The starting design is a 90-residue minibinder that lays its third helix against the bacterial ribonuclease VapC. All structures and effects on binding described here are computed, not measured.

Target sequence: MKLPDTNLLVYSVNASSPFHSAAKAWLADAFAASGGVAFAWNALIGFVRIATHPRAMQSPLTVSDATGMVDEWLSQPRAVVVNPGPHHADVLFKLLLQCGTGGNLTNDAHLAALAVEHSATVGTFDRDFLKFKGVQIDLLTRPDSSKFPS

Starting binder: SKIREKLRKKVIKLLKKYYPKVSEEDIKDFVDQIMDLIFNAKADDALGILEAFVVKLMEKDDDFGDDPEKDKKFVEKLKKELEEAEKEMQ

Backbone model:
């Protein structure tokens, strides 16, 4: 089961991003996989917030376009919404205590806890997810420029 | 290169000034990615890299977008630093 982070979702719809091809490929592979694709509402809300932001995006989506993308993802045959279970606090607090810092990591730890509870692999461009022990991470980078310096 | 390290330090200082809530690890990792793109990759991707940085800020700092003039000033100053570095490479 694959669980896309907010940044991956944003890049997957933004063709002008240098991260677009990697994000789009990862998401396509996730939908094709038998394990399915998990969506967390904190990541979906983060996607809508960022994708429609006039100063964050060169070509911001309308609210209609952004919500339409979410509807399309959730309509996929193997898409599932994942929610905190009865032990979510125990998992979340263990991840936060392992890192020794909260603050900006708190939202990442929530997504990581959902991934642990649902046996999912987090797809992300954010290296902060490597700080969480016992969480499966697909860390994405730009596919060609970091490997082939001119 | 001496130009690359000079630009790296300026961009780190600018990020810490405008977005102090972003962790040191995130700043260094993101700046290293920007430096790789500027000095080893196509310059036309610089706007895409700026956009990727803003996406990362919005995920980590709920205050982004609350002060549009701060964000605009940051982007303007970063563009100026990139232009100065490009001139020095000529």
């Amino acid at each position: 089961m694959k669980l896309p982070d907010t940044n991956l979702l944003v890049y997957s719809v933004n063709a002008s991003s240098p991260f677009h091809s990697a994000a789009k490929a990862w998401l396509a592979d996730a939908f094709a996989a038998s394990g399915g694709v998990a969506f967390a509402w904190n990541a979906l809300i983060g996607f809508v917030r960022i994708a429609t932001h006039p100063r964050a995006m060169q070509s911001p989506l309308t609210v209609s376009d952004a919500t339409g993308m979410v509807d399309e993802w959730l309509s996929q045959p193997r898409a599932v919404v994942v929610n905190p279970g009865p032990h979510h606090a125990d998992v979340l607090f263990k991840l936060l205590l392992q890192c020794g810092t909260g603050g900006n990591l708190t939202n990442d730890a929530h997504l990581a806890a959902l991934a642990v509870e649902h046996s999912a692999t987090v797809g992300t461009f954010d290296r902060d997810f490597l700080k969480f022990k016992g969480v499966q991470i697909d860390l994405l980078t730009r596919p060609d420029s970091s490997k082939f310096p001119s | 290169s001496k130009i690359r390290e000079k630009l790296r330090k300026k961009v780190i200082k600018l990020l810490k000034k405008y977005y102090p809530k972003v962790s040191e690890e995130d700043i260094k990792d993101f700046v290293d990615q920007i430096m790789d793109l500027i000095f080893n990759a196509k310059a036309d991707d610089a706007l895409g890299i700026l956009e990727a940085f803003v996406v990362k800020l919005m995920e980590k700092d709920d205050d982004f977008g609350d002060d549009p003039e701060k964000d605009k000033k940051f982007v303007e100053k970063l563009k100026k630093e990139l232009e100065e570095a490009e001139k020095e490479m000529q």

Along that helix, the binder's A52, V54, V55 and M58 cover a largely hydrophobic patch that includes target Y11, F19, I50 and A56. Binder K56 and K60 form salt bridges within an acidic cluster of target D108, D126 and D128. Every replacement below is made in the binder, and each candidate is compared with the running best, initially this design.

Is K21→R expected to enhance or reduce affinity? It is expected to do neither, so the running best stands. This loop position makes no lasting contact with the target as either lysine or arginine. Some polar contacts rearrange elsewhere, with no apparent net effect.

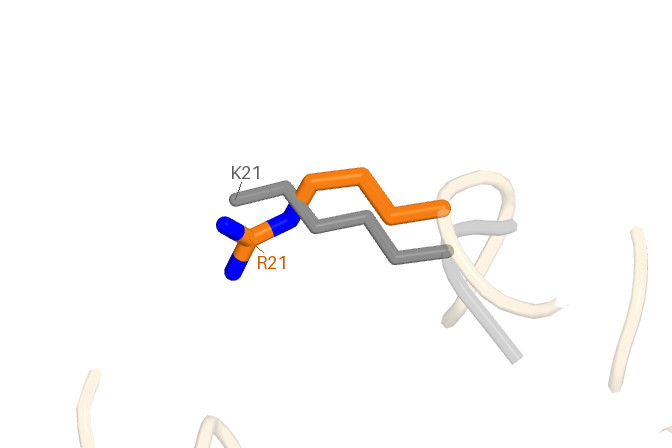
K21→R is shown with the old side chain in gray, overlaid on the new pose, and the new one in orange, while target residues, blue in close-ups, are too distant to appear. Each close-up shows one of several predicted models, with close polar atoms joined by dashes; the description keeps to bonds found in a majority of the models.

Would E59→S strengthen the binder's predicted grip? No, modelled binding stays roughly where it was, and E59 remains. In helix 3, the glutamate rests against target T6 and hydrogen-bonds to target N7, but lies near the like charges of target D5 and D126. Serine may give up a benefit and a penalty together, though this candidate's placement is too uncertain to tell.

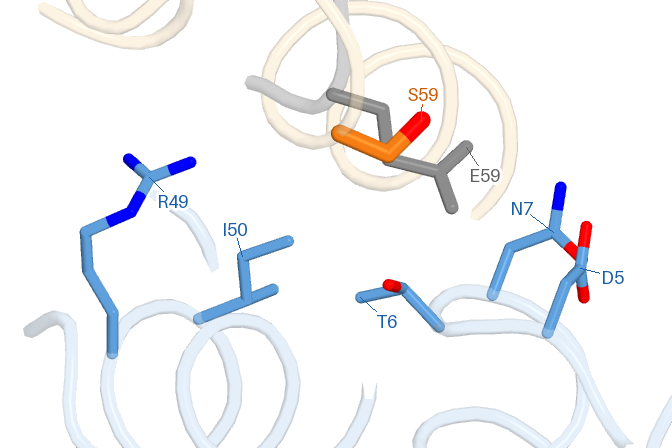
E59→S is shown with target D5, T6, N7, R49 and I50.

Does V55→F make this a better binder in the predictions? No, a worse one, and it is dropped. The valine, in helix 3, nestles among target N7, Y11 and I50. An aromatic ring may be too large for that space, but there is no reliable arrangement of the new complex to confirm it.

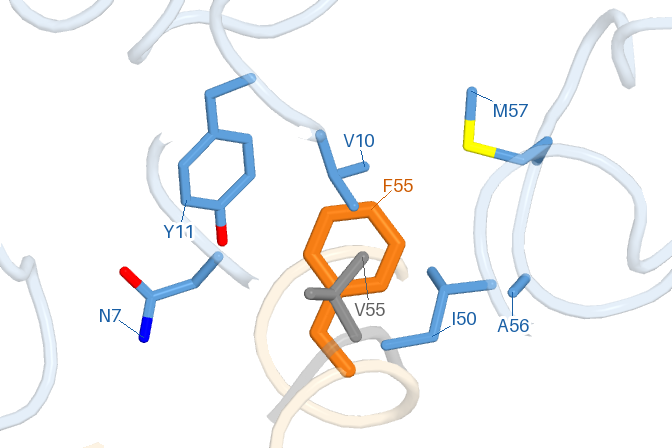
V55→F is shown with target N7, V10, Y11 and I50.

Should D45→E go into an affinity-maturation round? It is optional; predicted binding seems unaffected, and the running best is unchanged. The aspartate in helix 3 forms a salt bridge with target R142, which the longer glutamate only grazes. Binder V55 meanwhile picks up target V10. The bridge appears dispensable here.

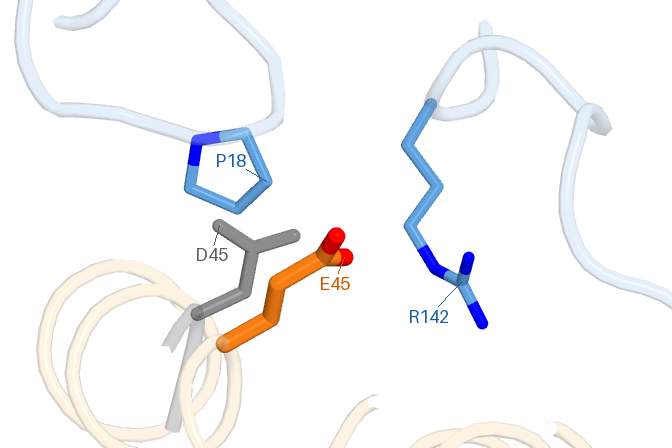
D45→E is shown with target P18 and R142.

Is V55→L expected to enhance or reduce affinity? It is expected to reduce it, so valine stays. The leucine candidate cannot be placed with confidence, leaving the fate of the contacts with target N7, Y11 and I50 unknown. Since leucine and phenylalanine are both hydrophobic and both larger than valine, the likely issue is size or shape.

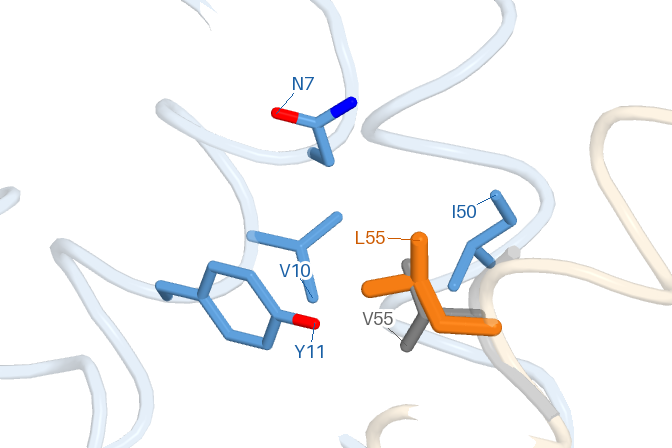
V55→L is shown with target N7, V10, Y11 and I50.

Would D45→E, E51→Q and A52→V together strengthen the modelled grip? Yes, they strengthen predicted binding, and this candidate becomes the running best. All lie in helix 3. Binder E45 keeps the salt bridge to target R142. Binder Q51 leans on target Q58, giving up the glutamate's hydrogen bonds to target N14 and the Q58 backbone. Where alanine meets only target F19, binder V52 also reaches target Y11 and P18, and its backbone hydrogen-bonds to that tyrosine. Fuller hydrophobic packing is a plausible cause, but this candidate cannot separate the three replacements.

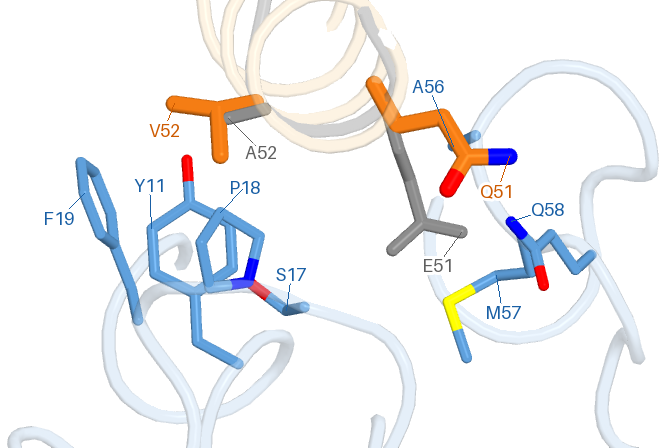
E51→Q and A52→V are shown with target Y11, P18, F19, M57 and Q58.

Does G65→Y make this a better binder as modelled? Yes, a far better one, and it is carried forward. In the loop after helix 3, glycine just brushes target H53, and tyrosine just brushes target R55. Elsewhere, binder K56 gains a salt bridge with target D128, while binder V55 loses touch with target I50. These small shifts do not explain so large a gain.

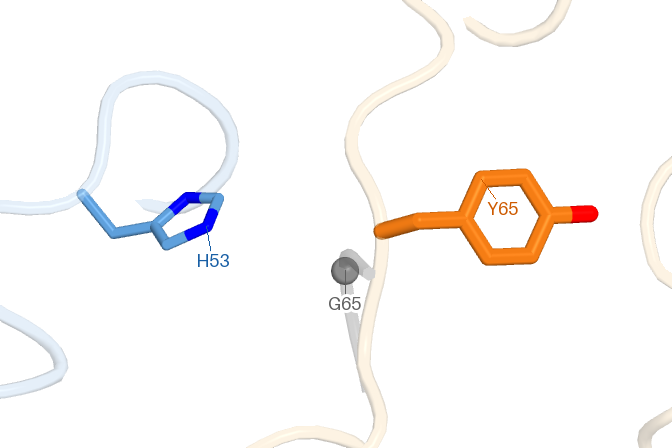
G65→Y is shown with target H53.

Should D62→I go into an affinity-maturation round? Yes; it seems to boost predicted binding greatly, and it joins the running best. The aspartate, in the same loop, has no settled partner, whereas isoleucine lies against target N104. Binder Q33 also gains a hydrogen bond to target D128, and binder V55 regains target I50. The benefit may come from the added packing, from removing a negative charge near an acidic surface, or from both.

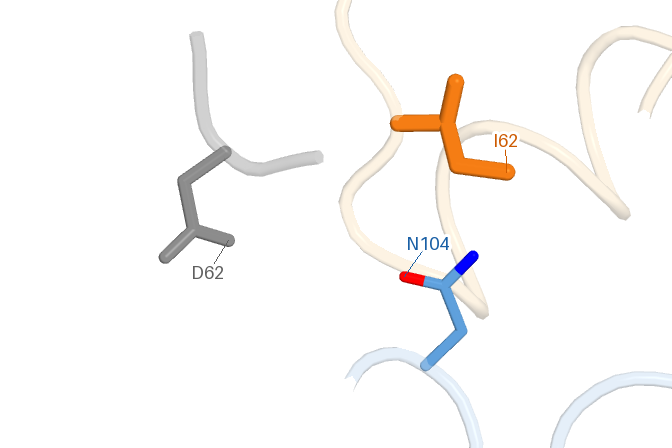
D62→I is shown with target N104, with the old binder overlaid on the new pose.

Is Y65→G expected to enhance or reduce affinity? It is expected to enhance it, so glycine returns in the new running best. Either residue hydrogen-bonds to target R55 through its backbone, and the contacts leave the difference unexplained. Tyrosine is favored alongside binder D62 and glycine alongside I62, which suggests that the preference depends on the rest of the loop.

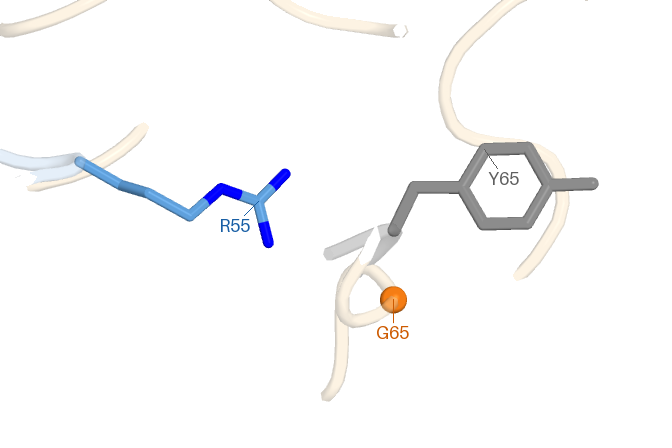
Y65→G is shown with target R55.

Would V52→F strengthen the computed grip? No, it is predicted to weaken it sharply, and V52 is kept. Valine fits against target Y11, P18 and F19, while phenylalanine retains the aromatic partners but loses the proline. Binder Q33 also loses its hydrogen bond to the backbone of target R127, and binder E59 comes near the like charge of target D108. The ring may be bulky enough to shift how the binder sits.

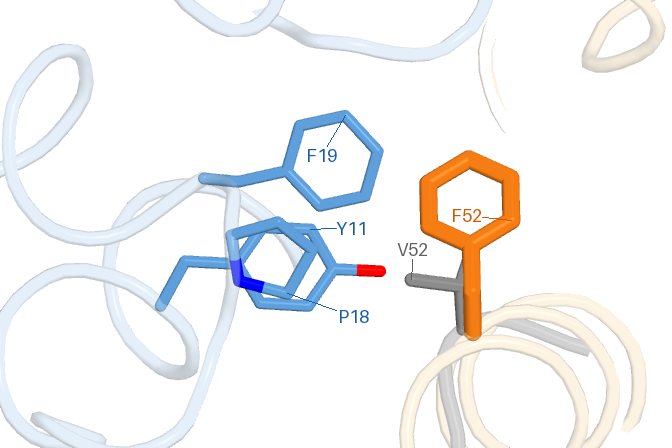
V52→F is shown with target Y11, P18 and F19.

Does Q51→E make this a better binder in the predictions? No, it is about the same, and Q51 stays. Both residues contact target A56 and M57. Glutamate restores hydrogen bonds to target N14 and the Q58 backbone, perhaps offset by the cost of drawing a charge out of water. With D45→E also neutral alone, A52→V becomes the likeliest source of the earlier joint gain, although it is not tested by itself.

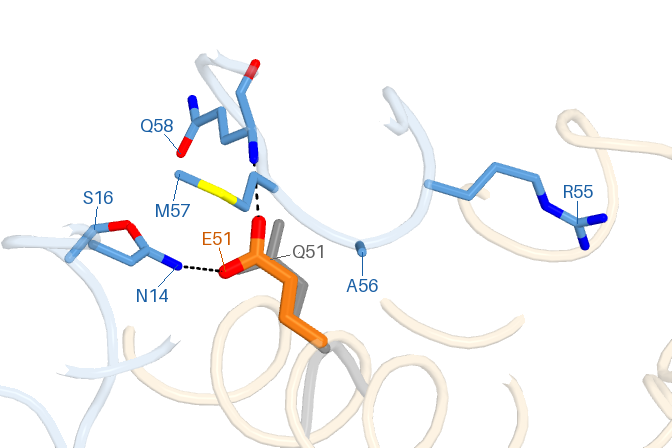
Q51→E is shown with target N14, A56, M57 and Q58.

Should V54→G go into an affinity-maturation round? No; it seems to undermine predicted binding and is left out. Valine presses on target R55 and A56, whereas glycine scarcely reaches the arginine. Binder V55 and M58 take up contact with target A56, apparently without compensating. Lost packing and glycine's tendency to destabilize helices could both contribute.

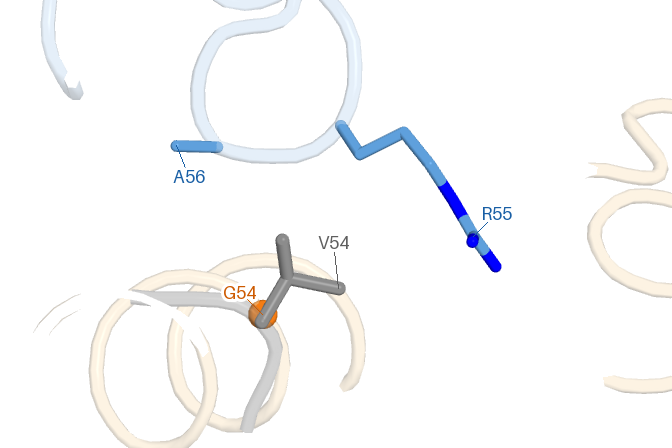
V54→G is shown with target R55 and A56.

Is E59→S, made on the current running best, expected to enhance or reduce affinity? It is expected to do neither, so E59 remains. Serine keeps the contact with target T6 and a hydrogen bond to target N7, while escaping the repulsion from target D5 and D126. It loses the bond to the backbone of target N7, but its own backbone and binder D61 now hydrogen-bond to target N107. The trade seems even.

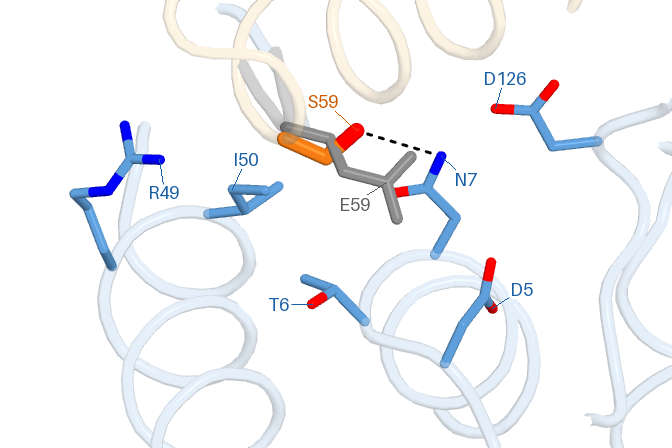
E59→S is shown with target D5, T6, N7 and D126.

Would D67→A strengthen the modelled grip? No, predicted binding hardly moves, and the replacement is not kept. This loop position only skims target R55 with either side chain, so the aspartate's charge probably contributes little despite the nearby arginine.

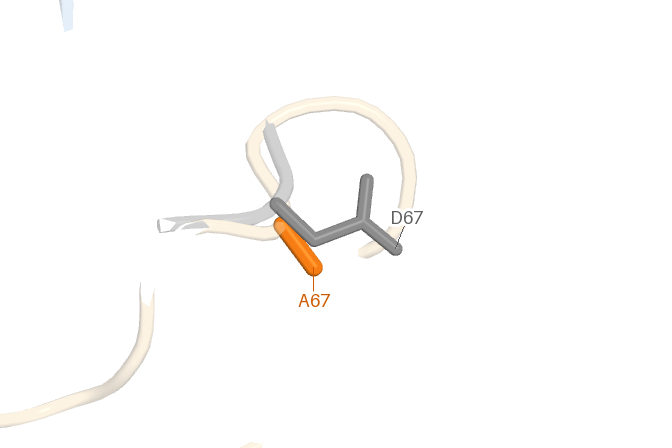
D67→A is shown with no target residue near enough to draw.

Do Q33→W, K56→Y and D71→Q together make this a better binder as computed? No, a worse one, and none is retained. In helix 2, tryptophan lies against target F19, F125 and R127 but forfeits the glutamine's hydrogen bonds to target D128 and the R127 backbone. In helix 3, tyrosine loses the lysine's salt bridges to target D126 and D128 and finds no stable partner. In helix 4, glutamine touches target R55 without the aspartate's salt bridge, which binder D66 takes over. Binder V52 and V55 also lose target Y11 and N7, respectively. The lost polar pairings may outweigh the new packing, but no single replacement can be blamed.

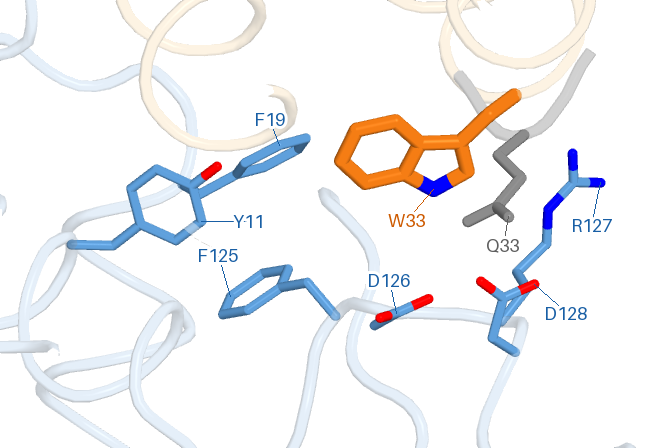
Q33→W is shown with target F19, F125, R127 and D128.

Should E59→K go into an affinity-maturation round? It is optional; computed binding seems unaffected, and the running best stands. Lysine swaps the glutamate's repulsion for salt bridges with target D5, D108 and D126, but surrenders the hydrogen bonds to target N7. Negative, neutral and positive side chains thus fare alike here, possibly because each satisfies a different part of this polar site.

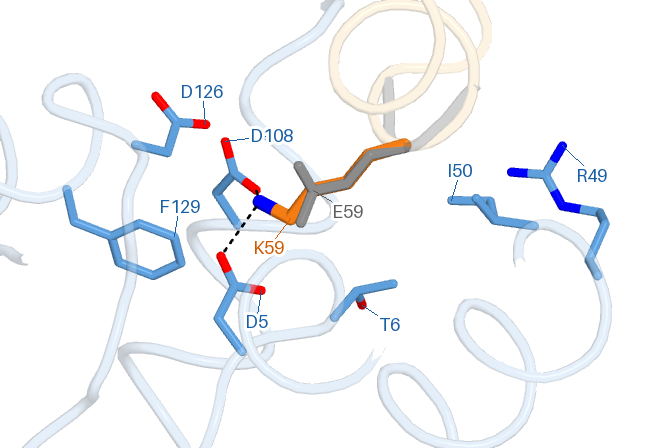
E59→K is shown with target D5, T6, D108 and D126.

The best design overall carries D45→E, E51→Q, A52→V and D62→I, with position 65 back at glycine. It is predicted to bind far better than the start, and its interface is modelled with confidence.

Final binder: SKIREKLRKKVIKLLKKYYPKVSEEDIKDFVDQIMDLIFNAKADEALGILQVFVVKLMEKDIDFGDDPEKDKKFVEKLKKELEEAEKEMQ

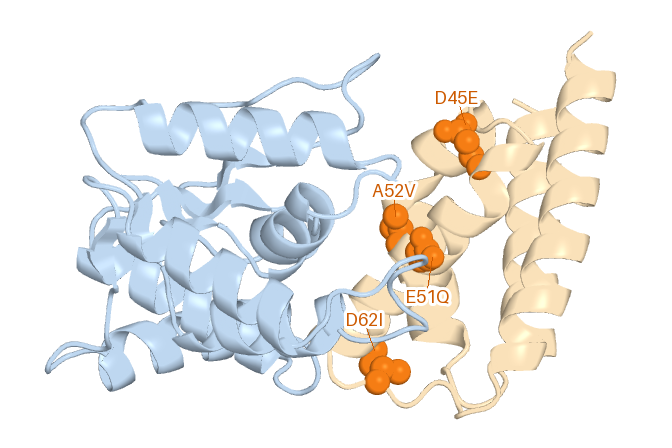
The final complex shows the target in pale blue and the binder in pale orange, with side chains that differ from the start as orange spheres.

What does this target want from a binder? The predictions favor an interface carried by helix 3, with compact hydrophobic side chains: V52 on target Y11, P18 and F19, V54 on target R55 and A56, and V55 among target N7, Y11 and I50. Binder M58 extends this packing to target H53. In the following loop, they favor isoleucine over aspartate at 62, beside target N104, and then glycine over tyrosine at 65.

Around this core, the favored design pairs K56 and K60 with the target's acidic cluster, Q33 with target R127 and D128, and D61 and D71 with target R49 and R55, respectively, though none of these pairings is tested alone. Binder positions 21, 45, 51, 59 and 67 tolerate the alternatives tried, and extra hydrogen bonds or salt bridges at 51 and 59 bring no predicted gain. The predictions argue against phenylalanine at 52, leucine or phenylalanine at 55, glycine at 54, and the combination of W33, Y56 and Q71.